The target was a DUF458 domain-containing protein from Bacillota. Its binding site was a mostly helical surface, with nonpolar patches among charged and polar side chains.

Target sequence: MIFFSPTEGQLSLEELMQTLANYVLEQPEAKYKLIIGTDSQTTAQSTHFVTAIVAHRVGKGGRFFIRHQHQRPMFSLRQKLIHETALSLETITKVQAELLAHDLLFNYDLEVHVDAGHRGATRELIRDLVGLVITSGFTAKVKPDSFAASSVADRFTR

Starting minibinder, 87 residues: NDIEELVDIYIGPNPDAKDEEDKDKFYFKLDILITKKGKVLVNIEAKTPEEAIKKLEELKEKYPDHEKVREIADANIKMVKLYAEAQ

Backbone model:
Amino acid sequence: MIFFSPTEGQLSLEELMQTLANYVLEQPEAKYKLIIGTDSQTTAQSTHFVTAIVAHRVGKGGRFFIRHQHQRPMFSLRQKLIHETALSLETITKVQAELLAHDLLFNYDLEVHVDAGHRGATRELIRDLVGLVITSGFTAKVKPDSFAASSVADRFTR
Amino acid sequence: NDIEELVDIYIGPNPDAKDEEDKDKFYFKLDILITKKGKVLVNIEAKTPEEAIKKLEELKEKYPDHEKVREIADANIKMVKLYAEAQ
């Protein structure tokens, strides 16, 4: 699993964990969130998924990391939301396991953003996706509360 | 050591795919820990949606009185079905 950041370039999962550990050590008394969300853009050739990982020190700024994946073109909002949620869950569950292994699990509140509203034609789908996130042990946010991580991902889905 | 659950989920293309024809094939992996009061430890792996659903239903039968395990299984059955439709 490979991540990218503007500051540190390419990172392995272990390098990401070292960065998250160092971030806490800067202010151990602060409260931290780790927010994961995925967004996508479709061209004729592929759908490009970007998963954003945002390490946020509550009341301050944060650091972000991204993960890229390409798949066949998907034009349906339903298809894209399902795949976006699957990528977010893969990412946050792997990161959670590593946080535990690095004794960081209690420092970070873990949150998944699903970039869709709970109204309209996809309402039942969103409810099911949110249900999986919550059942898996994470806080789930949807629009309008899900904007932070998806805004980062949107910048990199070109 | 004090963990009350921990879930690791993968639903997506087969990570062992070697070429373009196989890169979109379904793969499912679910690990459930739990521990502390009522250990559990589950590992499910499937290469088709049908196999995944079968194994998740069997998990529910194995833990008929464990509400959290059953909730995780039901949610994953639903997600496997959704993902398969979205292929």

At the start, the binder's first strand lay against target Glu90, Thr93 and Lys94. Its second helix covered target Ile82, Ala86, Leu125, Leu129 and Leu132 and formed salt bridges with target Arg78 and Asp128. Each candidate was made from the best design so far, called the working design, and compared with it. All structures and binding changes were computed, not measured in the lab.

## Candidate 1

The predicted result of Asp8 to Met with Tyr10 to Phe was a gain in binding. On the first strand, Asp8 had formed a hydrogen bond to target Thr93 and a salt bridge with target Lys94. Met8 instead rested on target Thr93 and Ala97, whose methyl groups plausibly suited a nonpolar neighbour. Phe10, like Tyr10, lay against target Glu90. Neither mutation could be credited alone, and both were carried forward.

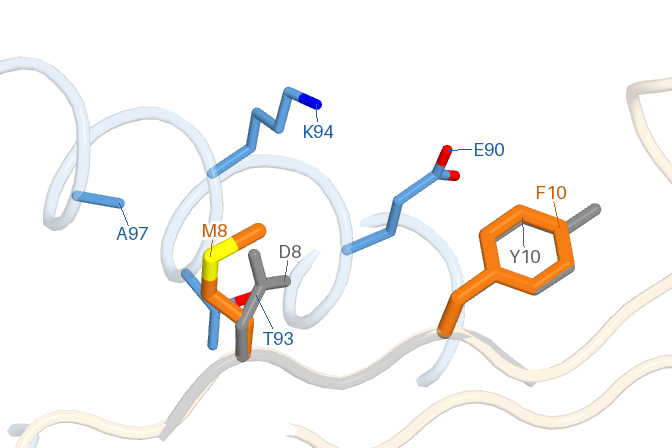
Asp8 to Met and Tyr10 to Phe, with old side chains gray, new ones orange, and target Glu90, Thr93, Lys94 and Ala97 blue. Only one of the repeated predictions is pictured each time, with dashes for its possible hydrogen bonds; some don't hold up in repeat predictions, and the text doesn't count them.

## Candidate 2

Relative to the working design, Glu85 to Leu with Ala86 to Met sharply lowered predicted affinity. At the end of the second helix, neither Glu85 nor Leu85 made a steady contact. Met86 reached target Ile82 but lacked alanine's backbone hydrogen bond to target Gln79, and binder Gln87 lost its bond to target His83. These polar losses may have contributed, and the pair was dropped.

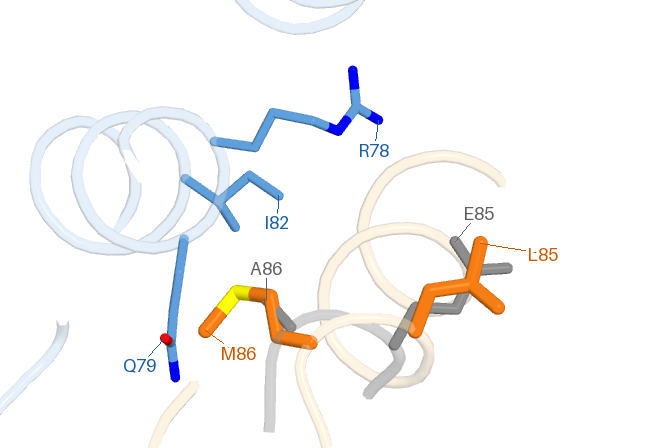
Glu85 to Leu and Ala86 to Met, with target Arg78, Gln79 and Ile82.

## Candidate 3

As modelled, Met8 to Phe with Glu71 to Lys left binding about the same. Phe8 kept the contact with target Thr93 and exchanged target Ala97 for Glu90 and Lys94, apparently an even trade. Binder position 71, on the second helix, only grazed target Thr135 with either charge. Neither mutation was kept.

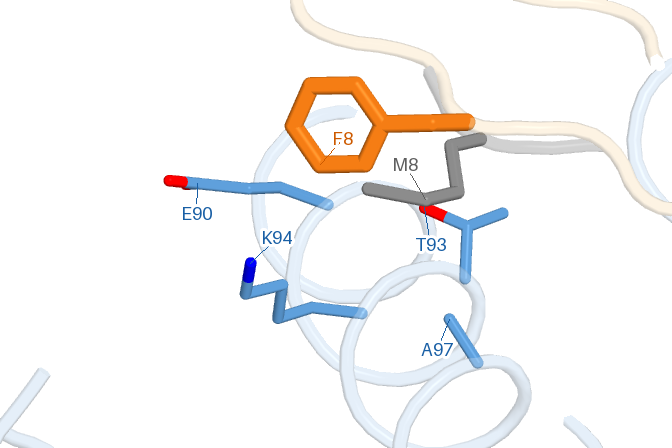
Met8 to Phe, with target Glu90, Thr93, Lys94 and Ala97.

## Candidate 4

With Ile11 to Trp and Tyr83 to Ile, the predicted association deteriorated greatly. Ile11 on the strand had touched target Ala86, and Tyr83 on the helix had covered target Ile82 and His83. The candidate could not be placed reliably on the target, so no new contacts explained the loss. It was discarded.

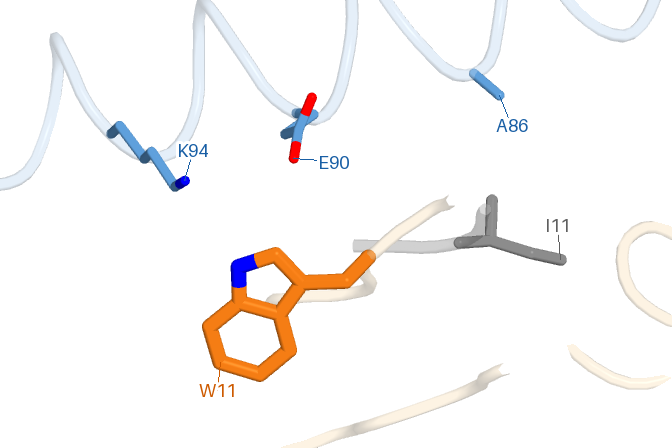
Ile11 to Trp, with target Ala86, Glu90 and Lys94.

## Candidate 5

The computed interaction between the target and the Met8 to Ile variant was essentially unaffected. The shorter, branched side chain retained target Ala97 but left Thr93, suggesting that this strand position accepted several nonpolar shapes. Met8 stayed.

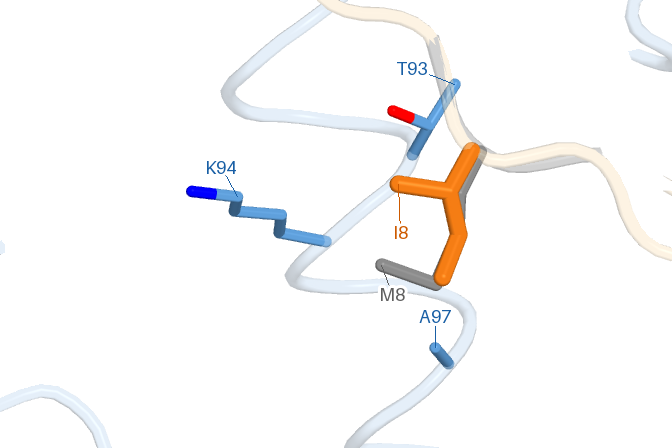
Met8 to Ile, with target Thr93, Lys94 and Ala97.

## Candidate 6

With Leu6 to Phe and Ile72 to Tyr present, the binder's hold was predicted to loosen. In the loop before the strand, Phe6 kept target Gln96 and Ala97 but lost Leu100. Tyr72 still met target Thr135, yet its helix neighbours lost contacts: Lys68 with the backbone of target Thr135, and Ala75 with target Leu132. Either larger ring may have disturbed the fit, and both were rejected.

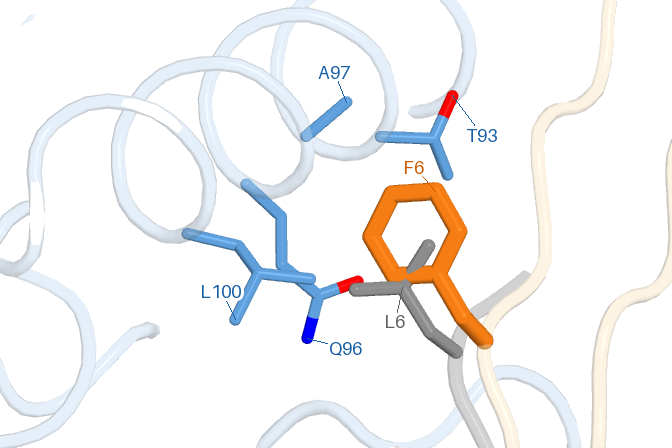
Leu6 to Phe, with target Thr93, Gln96, Ala97 and Leu100.

## Candidate 7

For Phe10 to Tyr with Asp19 to Ser, the prediction was a gain in binding. The restored tyrosine still lay against target Glu90, and binder loop position 19 had no lasting contact before or after. Elsewhere, binder Tyr83 gained a hydrogen bond to target His83, and binder Ala86 reached target Ile82. Contacts at the mutated positions did not explain the gain. Both mutations entered the working design.

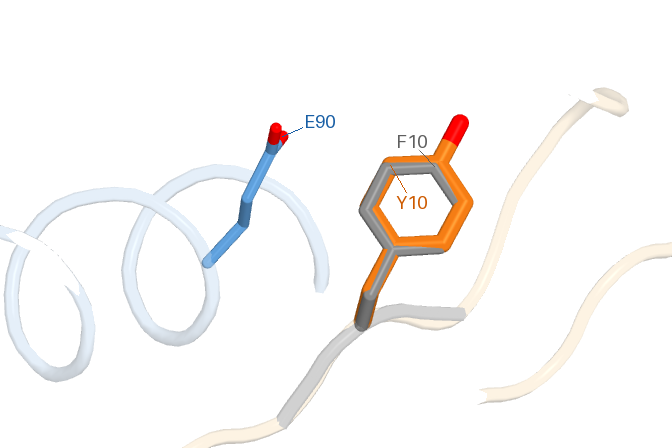
Phe10 to Tyr, with target Glu90.

## Candidate 8

Against the new working design, Glu85 to Leu lowered predicted affinity. In this background Glu85 formed a salt bridge with target Arg78, whereas leucine found no steady partner. Loss of the charge pair was the likely cost, and Glu85 stayed.

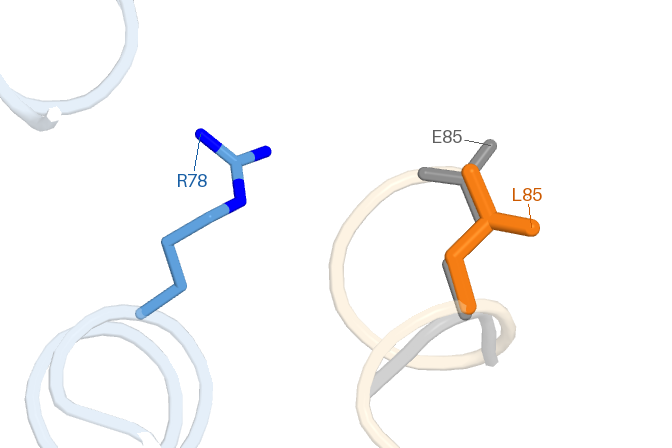
Glu85 to Leu, with target Arg78.

## Candidate 9

According to the prediction, Ala75 to Phe with Glu85 to Leu greatly decreased binding. No dependable bound arrangement emerged. Ala75 on the second helix had sat against target Leu132 and Thr135, while Glu85 had paired with target Arg78. Because the loss exceeded that from Leu85 alone, the ring probably added harm by crowding a space suited to alanine. The pair was dropped.

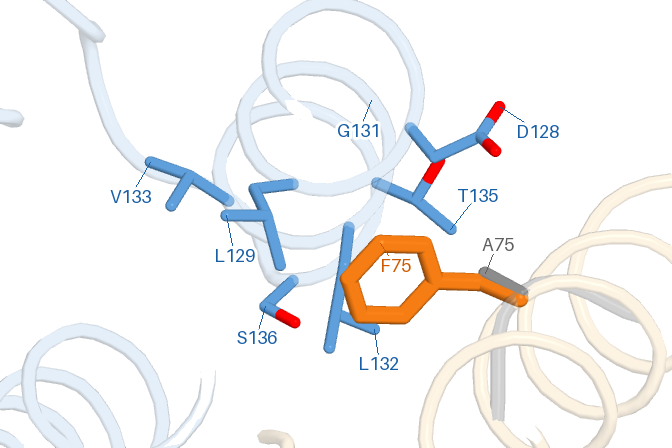
Ala75 to Phe, laid onto the earlier design's pose, with target residues including Gly131, Leu132 and Thr135.

## Candidate 10

With Met8 to Phe and Ile11 to Asn, the modelled association deteriorated greatly. The binder shifted: Phe8 moved from target Thr93 and Ala97 to Ser136, and Asn11 left target Ala86 to skim Glu90 and Lys94. The backbone hydrogen bond to target Thr93 passed from binder Ile9 to Tyr10. Since candidate 3 had tolerated Phe8, polar Asn11 was the likelier cause, though it was never tested alone. Neither was kept.

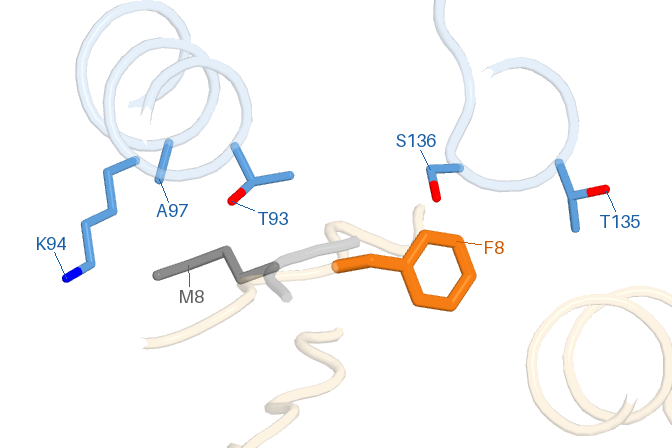
Met8 to Phe, with target Thr93, Lys94, Ala97, Thr135 and Ser136.

## Candidate 11

The predicted interaction with the target benefited from Leu82 to His. On the second helix, leucine had touched target Ile82 and Leu125. Histidine lay against target Glu124, Leu125 and Asp128 and hydrogen bonded to Asp128, so a ring able both to pack and to donate a hydrogen bond seemed to suit this acidic patch.

The binder also shifted. Its Val7 replaced Ile9 in the backbone bond to target Thr93, and Met8 moved from target Ala97 to Glu90 and Lys94. The gain may therefore have extended beyond the local contact. His82 was carried forward.

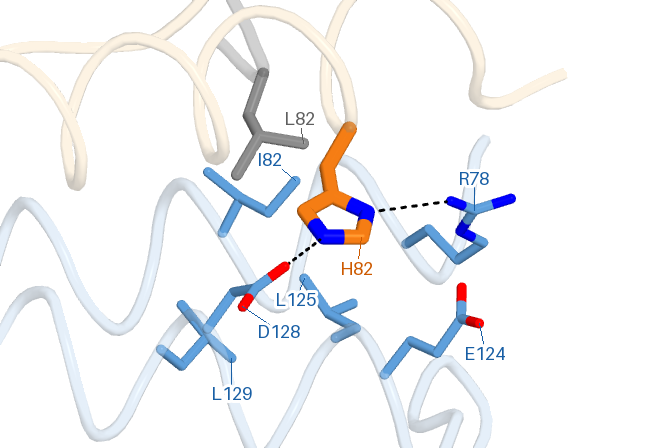
Leu82 to His, with target residues including Ile82, Glu124, Leu125 and Asp128.

## Candidate 12

Once Pro13 to Phe and Ala17 to Asp were introduced, the binder's hold was expected to loosen greatly. Pro13 on the strand had rested on target Gln71 and Met74, whereas Phe13 met target His83. In the following loop, Asp17 lost alanine's backbone hydrogen bond to target Arg72. Either mutation could have loosened this part of the interface, and both were rejected.

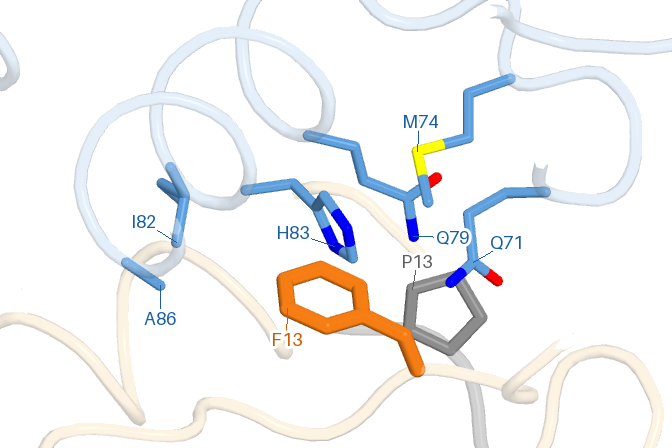
Pro13 to Phe, with target residues including Gln71, Met74 and His83.

## Candidate 13

The computed result of Ile72 to Val with Met79 to Phe was a loss of binding. Val72 preserved the contact with target Thr135. Further along the helix, Met79 had spanned target Ile82, Leu125, Asp128, Leu129 and Leu132. Phe79 kept the last two and added target Ala86, perhaps because a rigid ring could not follow the surface as methionine did. The working design was unchanged.

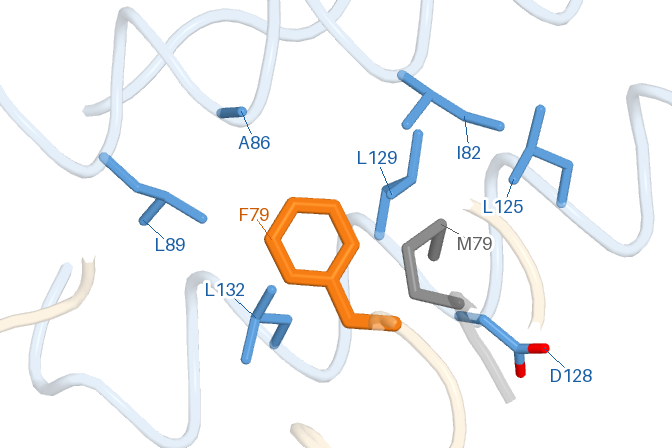
Met79 to Phe, with target residues including Ile82, Ala86, Leu125, Leu129 and Leu132.

## Candidate 14

Ile3 to Val with Ala86 to Asn kept predicted affinity near that of the working design. Both lay in the binder's terminal loops. Val3 settled against target Leu100, which isoleucine had only brushed. Asn86 added a hydrogen bond to target Arg78 but lost alanine's contact with target Gln79. The new contacts brought no evident net benefit, and neither mutation was kept.

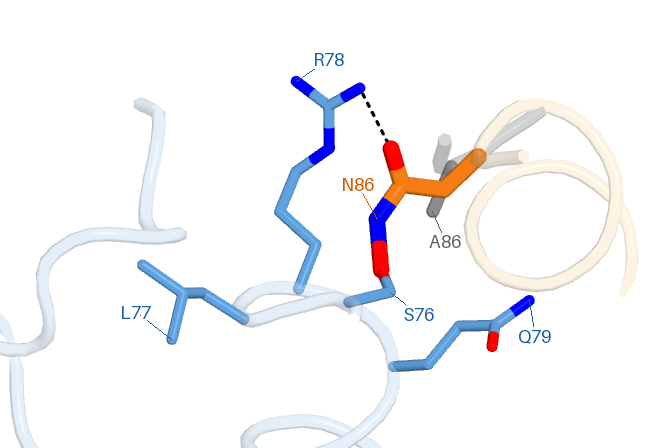
Ala86 to Asn, with target Ser76, Leu77, Arg78 and Gln79.

## Candidate 15

As modelled, Ile72 to Val alone left binding essentially unaffected. Both side chains rested on target Thr135, so the extra carbon appeared dispensable. This pointed to Phe79 as the likely source of the loss in candidate 13. Ile72 stayed.

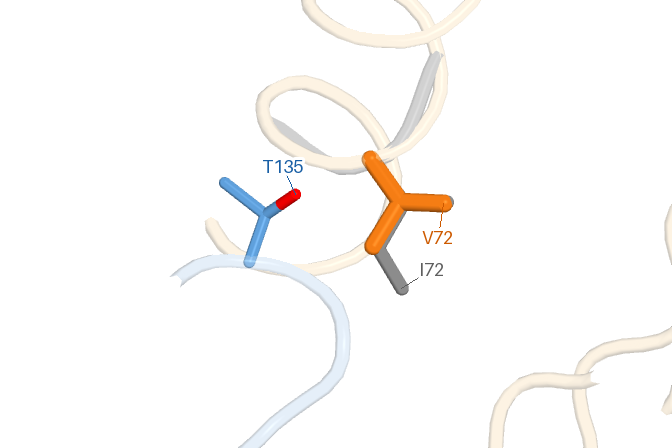
Ile72 to Val, with target Thr135.

## Candidate 16

With Leu6 to Gln, the predicted association seemed to hold. This loop residue exchanged target Gln96 and Ala97 for Thr93, while binder Glu85 regained its salt bridge with target Arg78. A nonpolar side chain was apparently not essential here, but the mutation was not adopted.

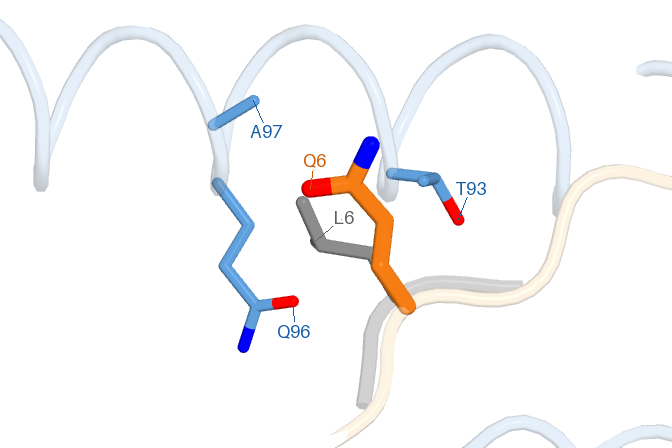
Leu6 to Gln, with target Thr93, Gln96 and Ala97.

## The final design and the target's preferences

Candidate 11 was the best overall, with far better predicted binding than the start. Its net mutations were Asp8 to Met, Asp19 to Ser and Leu82 to His.

Final sequence: NDIEELVMIYIGPNPDAKSEEDKDKFYFKLDILITKKGKVLVNIEAKTPEEAIKKLEELKEKYPDHEKVREIADANIKMVKHYAEAQ

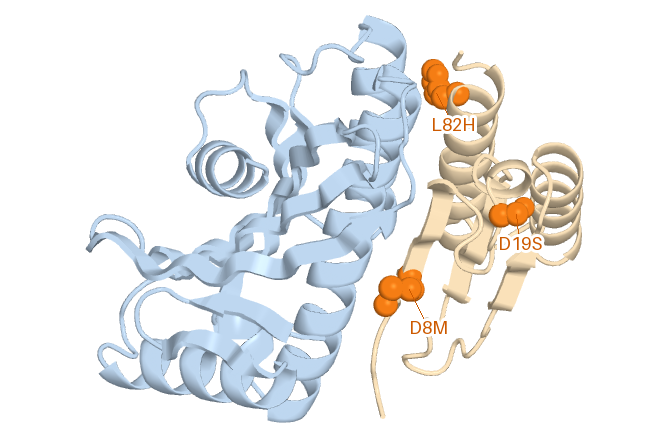
The final complex, with the target pale blue, the binder pale orange and side chains that differ from the start as orange spheres.

On the binder's second helix, the predictions favored flexible, nonpolar Met79 across the target's leucine-rich patch, small Ala75 against target Leu132, and isoleucine or valine at position 72 against target Thr135. His82, hydrogen bonded to target Asp128, was the only gain isolated to one mutation. Aromatic Tyr83 covered target Gln79 and Ile82, and acidic Glu85 was preferred to leucine, although its salt bridge came and went.

Along the first strand, they favored a nonpolar residue at position 8 beside target Thr93, with methionine, isoleucine and phenylalanine each tolerated. The best design also used Tyr10 to hydrogen bond to target Gln71, nonpolar Ile11 against target Ile82, compact Pro13 against target Met74, and the backbone of loop residue Ala17 to reach target Arg72.

The predictions argued against phenylalanine at binder positions 75 and 79 and leucine at 85. With less certainty, because the mutations came in pairs, they also discouraged tryptophan or asparagine at 11, phenylalanine at 6 or 13, aspartate at 17, tyrosine at 72, isoleucine at 83 and methionine at 86.